# Side-chain swaps in a minibinder for a Lachnospiraceae ABC transporter

Target sequence: MVLELKKITKKYNGETVLDDVSLTFETGKRYLIRGVSGAGKTTLIRIILGLEEPEVGSISIHDCSNTAQTDGGNNSDGEYKKALKKIRFGTVFQEDRLCEEQNAVTNIHITSPGISKEEIISELGKLLPDEDVDKPVSELSGGMKRRVSLVRACVAKRDIYLLDEPFTGLDSENAERAARYIDEKTRDGILILTTHTEGFTGCIEGLDIIKL

Starting binder: GIDVDLDDPDEVLNYMSFLLALLKADPEDEIGKELLKEVDEFVKTLDPDIDDEDFKDELAEFGKEFLKKQ

Backbone model:
Amino acid sequence: MVLELKKITKKYNGETVLDDVSLTFETGKRYLIRGVSGAGKTTLIRIILGLEEPEVGSISIHDCSNTAQTDGGNNSDGEYKKALKKIRFGTVFQEDRLCEEQNAVTNIHITSPGISKEEIISELGKLLPDEDVDKPVSELSGGMKRRVSLVRACVAKRDIYLLDEPFTGLDSENAERAARYIDEKTRDGILILTTHTEGFTGCIEGLDIIKL
Amino acid sequence: GIDVDLDDPDEVLNYMSFLLALLKADPEDEIGKELLKEVDEFVKTLDPDIDDEDFKDELAEFGKEFLKKQ
Repeated sequence: MVLELKKITKKYNGETVLDDVSLTFETGKRYLIRGVSGAGKTTLIRIILGLEEPEVGSISIHDCSNTAQTDGGNNSDGEYKKALKKIRFGTVFQEDRLCEEQNAVTNIHITSPGISKEEIISELGKLLPDEDVDKPVSELSGGMKRRVSLVRACVAKRDIYLLDEPFTGLDSENAERAARYIDEKTRDGILILTTHTEGFTGCIEGLDIIKL
Repeated sequence: GIDVDLDDPDEVLNYMSFLLALLKADPEDEIGKELLKEVDEFVKTLDPDIDDEDFKDELAEFGKEFLKKQ
């Protein structure tokens, strides 16, 4: 799978947030999006999810399979938003958006129904060792909710892992656990990671740096 | 057009997961808000001891009915 952004420019109220950005993301590769606050990292993620359209440029996603070319190759059904509906996303964003009355296992099962409850419990143990995960997530700390969200993003195989600030609210020990979990679980997809705390990125092998 | 095959449970379940992902990136997404509320209420109606296969089947049927309303 290849996700490609070609000459993307995005503006808000006349201010340019992304200026002539070209990026290629490939299955099996891992990317750290680096930039100062306001450099357009969130805007980039929103464009990838189809929530924003660029002023100029294009975004496409295509399979690595070689199909016989037709002359002039018109991608009439290549609408990017149409393709997104078939992509398996694993996501962590600033707000966790959990079902507050449900426990961690159920929250993960809703977006990973092909994974057994026993496997979900085992995966939760990697990030929340010795924690009571049977209570409603409304009773969990912010750091516990963050780790539940990370298991939810990564327990099932995904095509694209979009992890925006996954270490926020974690102490050093739990941030290191989170980084090792990401390294383990995201090898077979596209990893797109943002973080202001780069001290843990050494736990994730083969990160290619993208400066915005 | 037909973007999701409502008779394919795996397509339905994946599209539900996508809608929940959109909500995390855009808190103003009304479809995602509705889905989060309705799936939370729906899961409360299930047997707490439901097995994994039955959970998947019930969730896919819920998702099919949710998407029909959209």

The target was an ABC transporter from a Lachnospiraceae bacterium, possibly a single domain of it. The site combined nonpolar target residues, including Leu84, Phe89, Phe93, Ile110 and Pro113, with basic ones such as Arg46, Lys85, Arg97 and Arg152. The 70-residue binder met it with three helices. All structures and binding outcomes here were computed, and none was measured.

## Phe55→Pro

Phe55, in the binder's third helix, lay against the target's His109 and Ile110. The predicted effect of proline was strongly negative. The candidate could not be placed reliably on the target, probably because proline both removed an aromatic surface and disrupted the helix.

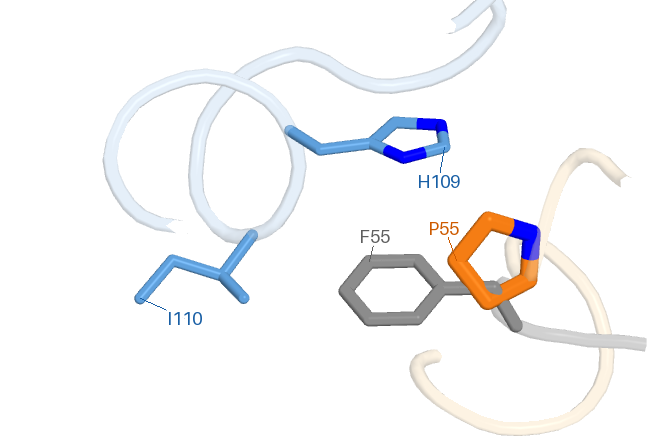
Phe55→Pro near His109 and Ile110, with the old side chain gray, the new one orange and target residues blue. Only one of the repeated predictions is pictured each time, with dashes for its possible hydrogen bonds; some don't hold up in repeat predictions, and the text doesn't count them.

## Tyr15→Trp

Tyr15, in the binder's first helix, rested on the target's Lys85. Tryptophan was disfavored by the calculation. It kept that contact, and binder Phe18 gained one with target Leu49, so the contacts did not explain the decline.

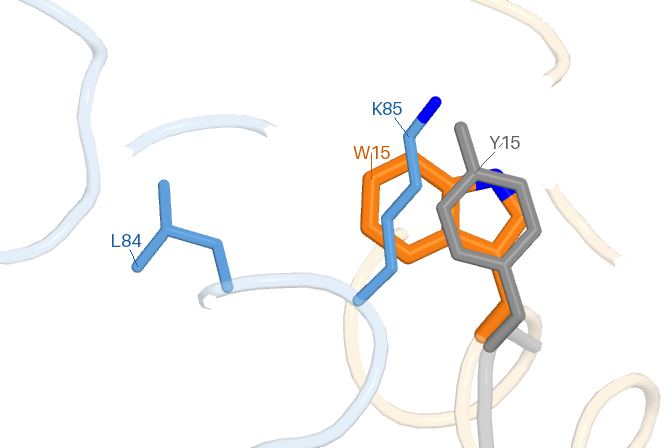
Tyr15→Trp beside target Leu84 and Lys85.

## Asn14→Glu

Asn14, in the first helix, hydrogen-bonded to the target backbone at Lys85 and Ile87 and touched Arg88. Glutamate was expected to reduce affinity sharply. Only its Arg88 contact survived, and binder Leu23 left target Arg97. Unlike an amide, a carboxylate cannot donate hydrogen bonds, a likely reason for the loss.

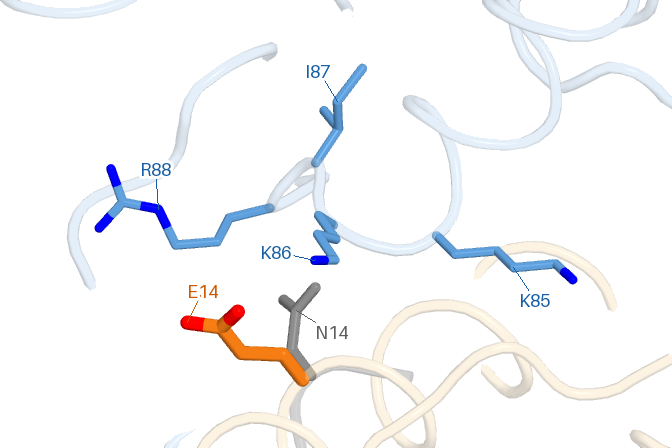
Asn14→Glu by target Lys85, Ile87 and Arg88.

## Tyr15→Phe

This swap removed the hydroxyl from the ring lying against the target's Lys85. The predicted effect was negative. Phenylalanine made no lasting contact with the target. Taken with tryptophan, this suggested that an aromatic ring alone was insufficient, and that tyrosine's shape and polar tip suited the position.

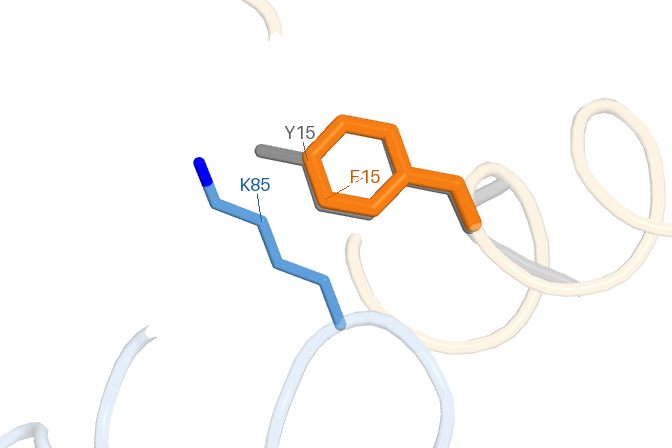
Tyr15→Phe next to target Lys85.

## Asp26→Arg

Asp26, in the loop after the first helix, touched the target's Leu51. The calculation strongly disfavored arginine. It kept that contact, reached Arg46, hydrogen-bonded to the Leu51 backbone and formed a salt bridge with Glu52. However, binder Lys24 lost its hydrogen bonds to target Thr91. That loss, or the positive charge beside Arg46, may have outweighed the gains.

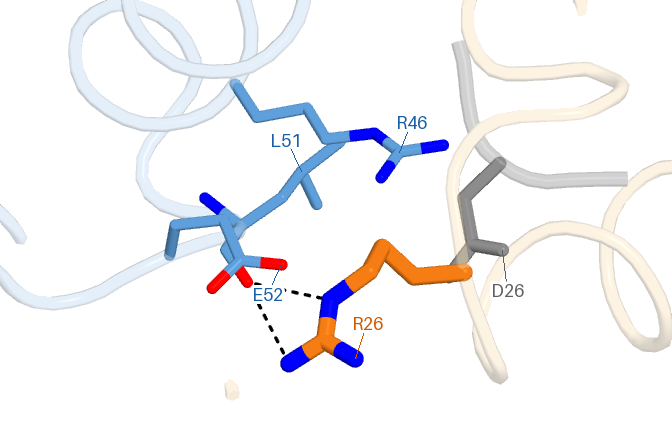
Asp26→Arg among target Arg46, Leu51 and Glu52.

## Leu59→Ile

Leu59, in the third helix, sat against the target's Ile110 and Pro113. Isoleucine was expected to reduce affinity. It only grazed Ile110 and lost Pro113, so branching nearer the backbone apparently fitted this nonpolar patch less well.

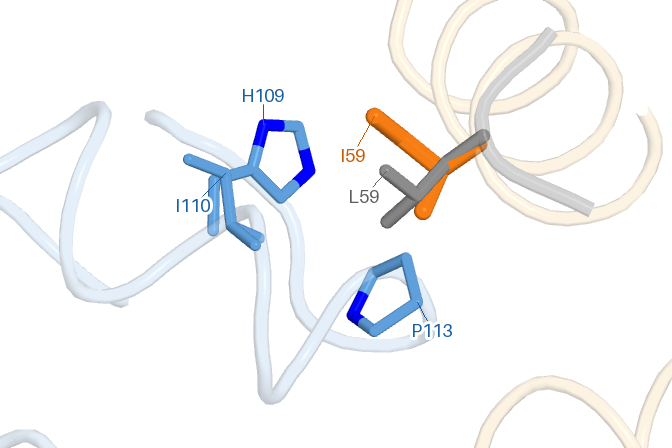
Leu59→Ile facing target Ile110 and Pro113.

## Leu36→Met

Leu36, in the second helix, contacted the target's Cys99. Methionine was favored by the calculation, and this candidate became the best design so far. Met36 kept Cys99 and reached Arg97, although binder Leu23 lost its own Arg97 contact. The longer, flexible chain probably followed this target loop more closely. Later candidates carried Met36.

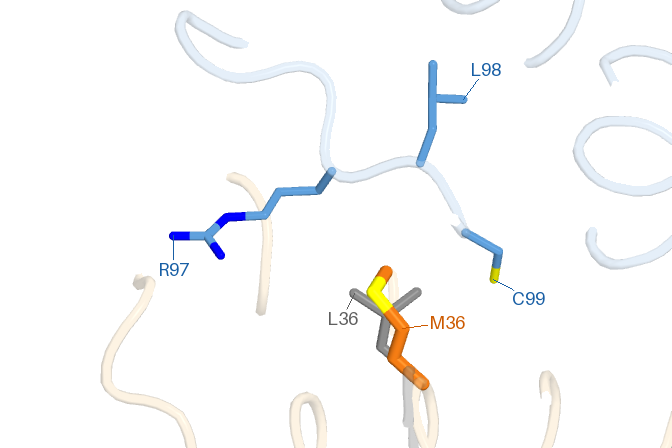
Leu36→Met along target Arg97, Leu98 and Cys99.

## Phe18→Ile

Phe18, in the first helix, nestled against the target's Leu84 and Phe89. For isoleucine, the predicted effect was strongly negative. It retained only Phe89, suggesting that a broad ring was needed to span both. Contacts shifted elsewhere too: binder Val4 left target Lys85, Leu23 regained Arg97, and Asp26 traded Leu51 for a salt bridge with Arg46.

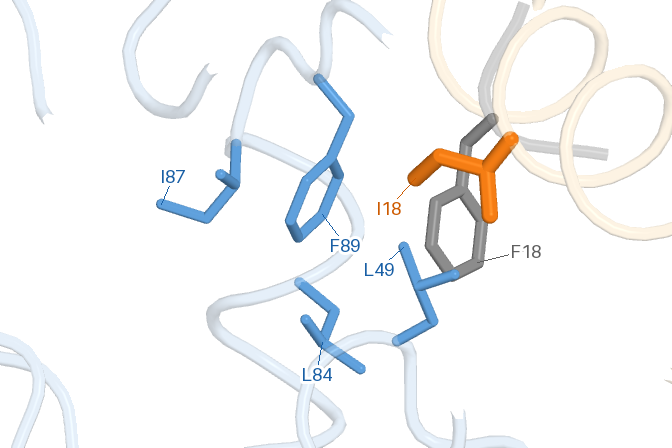
Phe18→Ile near target Leu84 and Phe89.

## Asp52→Asn

Asp52, in the third helix, touched the target's Ser116 and hydrogen-bonded to the Lys117 backbone. The calculation disfavored asparagine. It stayed by Ser116 but bonded instead to His109 and the Pro113 backbone. Binder Ile50 also lost its backbone bond to Lys117, and Lys44 its salt bridge with target Glu101. The new bonds apparently could not replace the hold on Lys117.

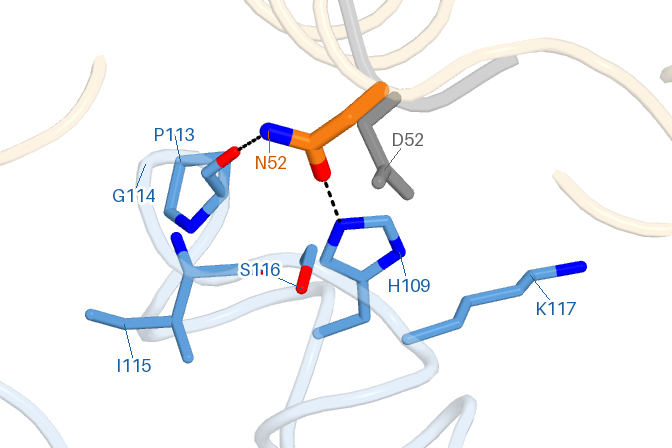
Asp52→Asn among target His109, Pro113, Ser116 and Lys117.

## Pro27→Phe

Pro27, in the loop after the first helix, just brushed the target's Arg97. Phenylalanine was expected to reduce affinity greatly. It found no stable partner, and the first helix shifted: binder Phe18 left target Leu84 and Ala21 left Thr91, while Ser17 and Leu20 gained contacts around Thr111. Proline's rigidity may have kept this region in register.

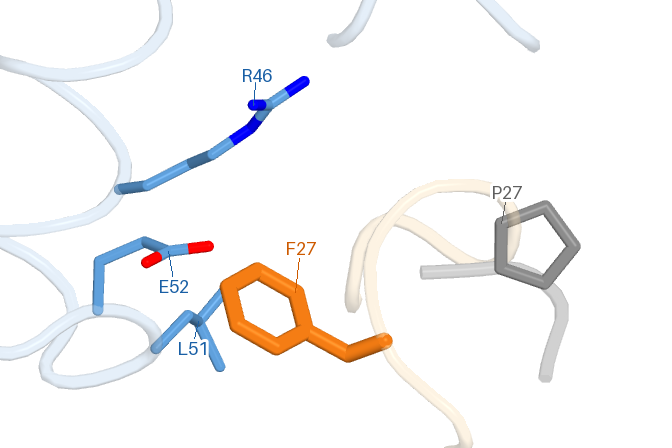
Pro27→Phe with target Arg46, Leu51 and Glu52, the old binder overlaid on the new pose.

## Ala21→Pro

Ala21, within the first helix, rested on the target's Thr91. Proline was strongly disfavored by the calculation. It touched Thr111 and Arg152 instead, and binder Asn14 lost contact with target Arg88 amid other shifts. Proline lacks the backbone NH that a helix uses, so it probably distorted this closely fitted stretch.

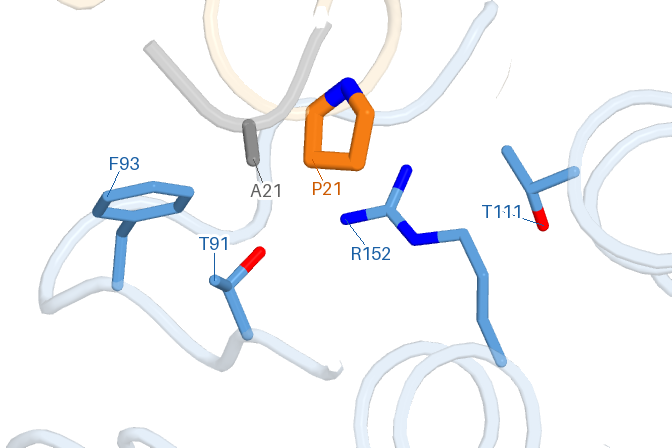
Ala21→Pro near target Thr91, Thr111 and Arg152.

## Lys44→Asn

Lys44, in the second helix, formed a salt bridge with the target's Glu101. With asparagine, the predicted effect was neutral, and the swap was not kept. A hydrogen bond to target Gln102 replaced the bridge, suggesting that either polar contact could serve.

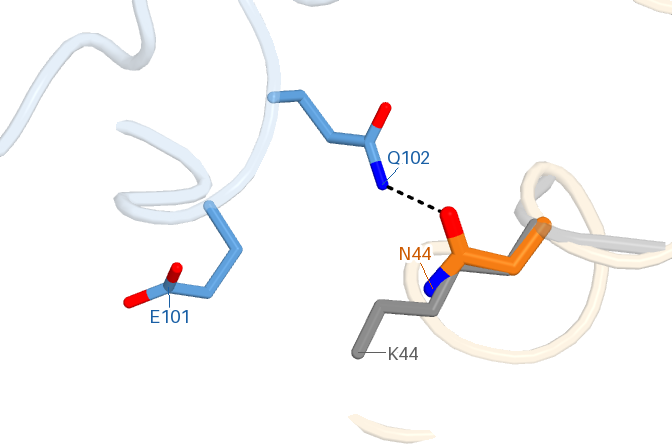
Lys44→Asn beside target Glu101 and Gln102.

## Ala21→Ile

This swap enlarged the methyl group facing the target's Thr91 into a branched chain. The predicted effect was negative. Ile21 kept Thr91 and added Leu49 and Phe89, but binder Met36 lost target Arg97 and Asp3 lost Lys82. Together with proline, this suggested that a small, helix-friendly residue let the binder seat best.

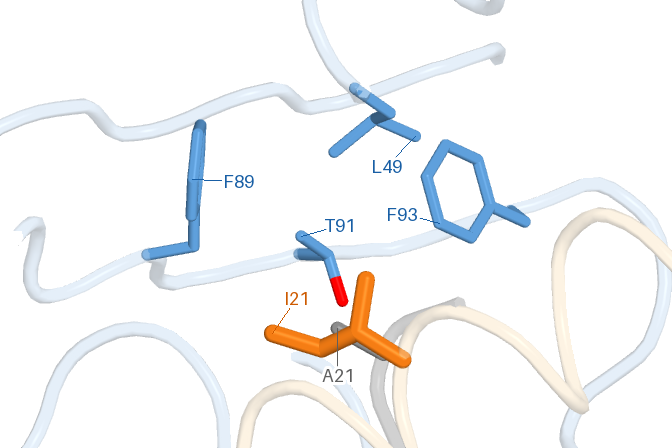
Ala21→Ile against target Leu49, Phe89 and Thr91.

## Lys24→Arg

Lys24, in the first helix, hydrogen-bonded to the side chain and backbone of the target's Thr91, touched Phe93 and Arg97, and lay near the like-charged Arg152. Arginine was expected to enhance affinity, making this the best design so far.

Arg24 gave up the backbone bond, kept the other contacts and settled against Arg152, while binder Leu23 regained Arg97. Its flat guanidinium group spreads its charge and can stack with other arginines, which may explain the gain despite the repulsion. Later candidates carried both Arg24 and Met36.

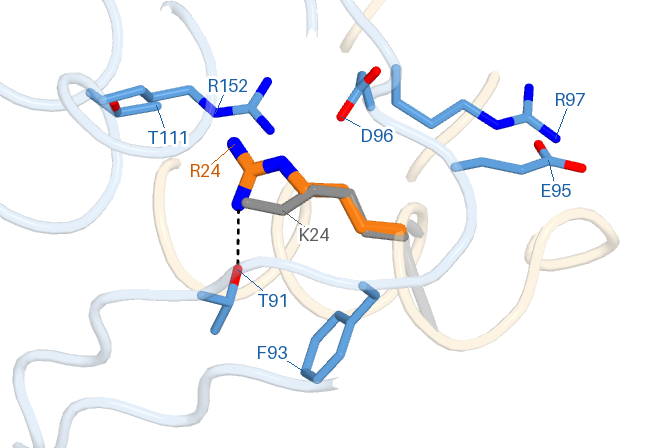
Lys24→Arg among target Thr91, Phe93, Arg97 and Arg152.

## Pro48→Ala

Pro48, in the loop before the third helix, only skimmed the target's Lys117. Alanine left predicted affinity essentially unchanged and was not retained. Its contact was equally faint, consistent with a peripheral position.

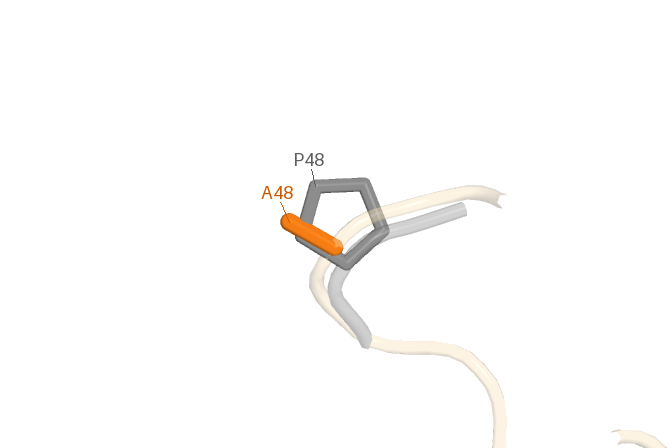
Pro48→Ala, with no target residue near enough to draw.

## Asp3→Glu

Asp3, near the binder's N-terminus, made a backbone hydrogen bond and a salt bridge with the target's Lys85. The calculation was indifferent to glutamate, which was not adopted. Glu3 held no persistent target contact, so those bonds probably contributed little.

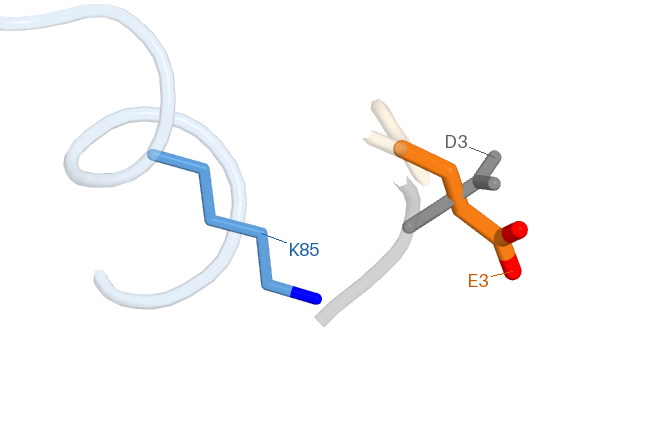
Asp3→Glu near target Lys85.

## Asp52→Gln

Here a longer, neutral side chain replaced the aspartate that touched the target's Ser116 and bonded to the Lys117 backbone. The predicted effect was strongly negative. Gln52 kept Ser116 but bonded to the Gly114 backbone instead. Binder Phe55 gained target Pro113, while Val43 lost Gln102. Both amides had abandoned Lys117, suggesting that a short carboxylate suited this backbone best.

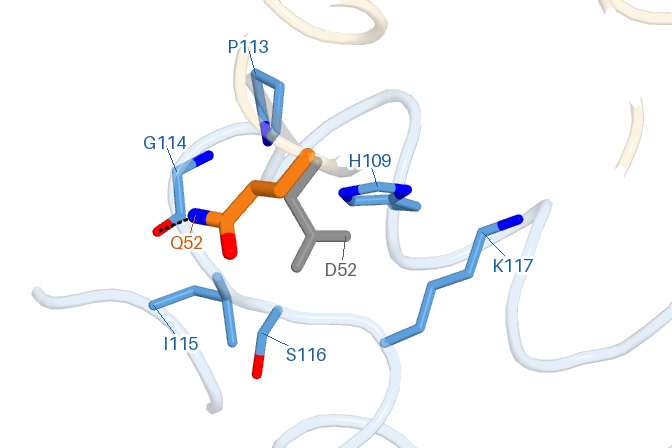
Asp52→Gln by target Gly114, Ser116 and Lys117.

## The resulting design

The best design overall combined Leu36→Met and Lys24→Arg. It was favored over the start, and its interface was predicted with confidence.

Final binder: GIDVDLDDPDEVLNYMSFLLALLRADPEDEIGKELMKEVDEFVKTLDPDIDDEDFKDELAEFGKEFLKKQ

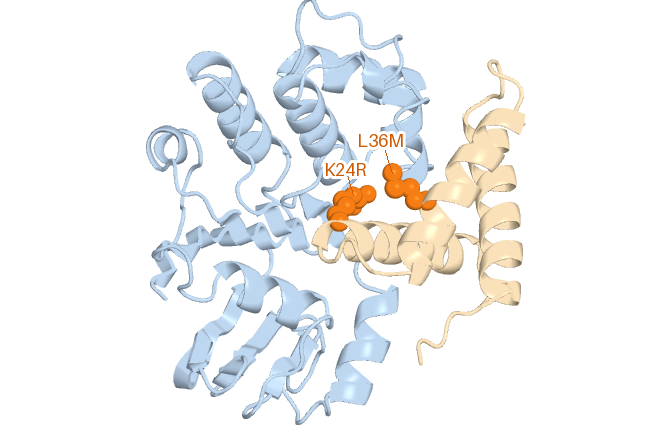
The final complex, with the target pale blue, the binder pale orange and the changed side chains as orange spheres.

## What the predictions favor for this target

In the binder's first helix, the predictions favored an amide at position 14 for the target backbone at Lys85 and Ile87, tyrosine at 15 against Lys85, and phenylalanine at 18 across Leu84 and Phe89. Facing target Thr91, they preferred a small alanine at 21 and arginine at 24, which also reached Phe93, Arg97 and Arg152. The following loop did best with Asp26 and Pro27.

In the second helix, flexible methionine at 36 suited the target's Arg97–Cys99 loop. In the third, the predictions favored aspartate at 52 for the Lys117 backbone, phenylalanine at 55 by His109, and leucine at 59 over Ile110 and Pro113. Binder positions 3, 44 and 48 tolerated the swaps tried.

The calculations argued against proline at helical positions 21 and 55, isoleucine at 18, 21 or 59, and charge changes at 14, 26 or 52. Added contacts were no guarantee of better predicted binding, particularly when existing hydrogen bonds or packing were lost in exchange.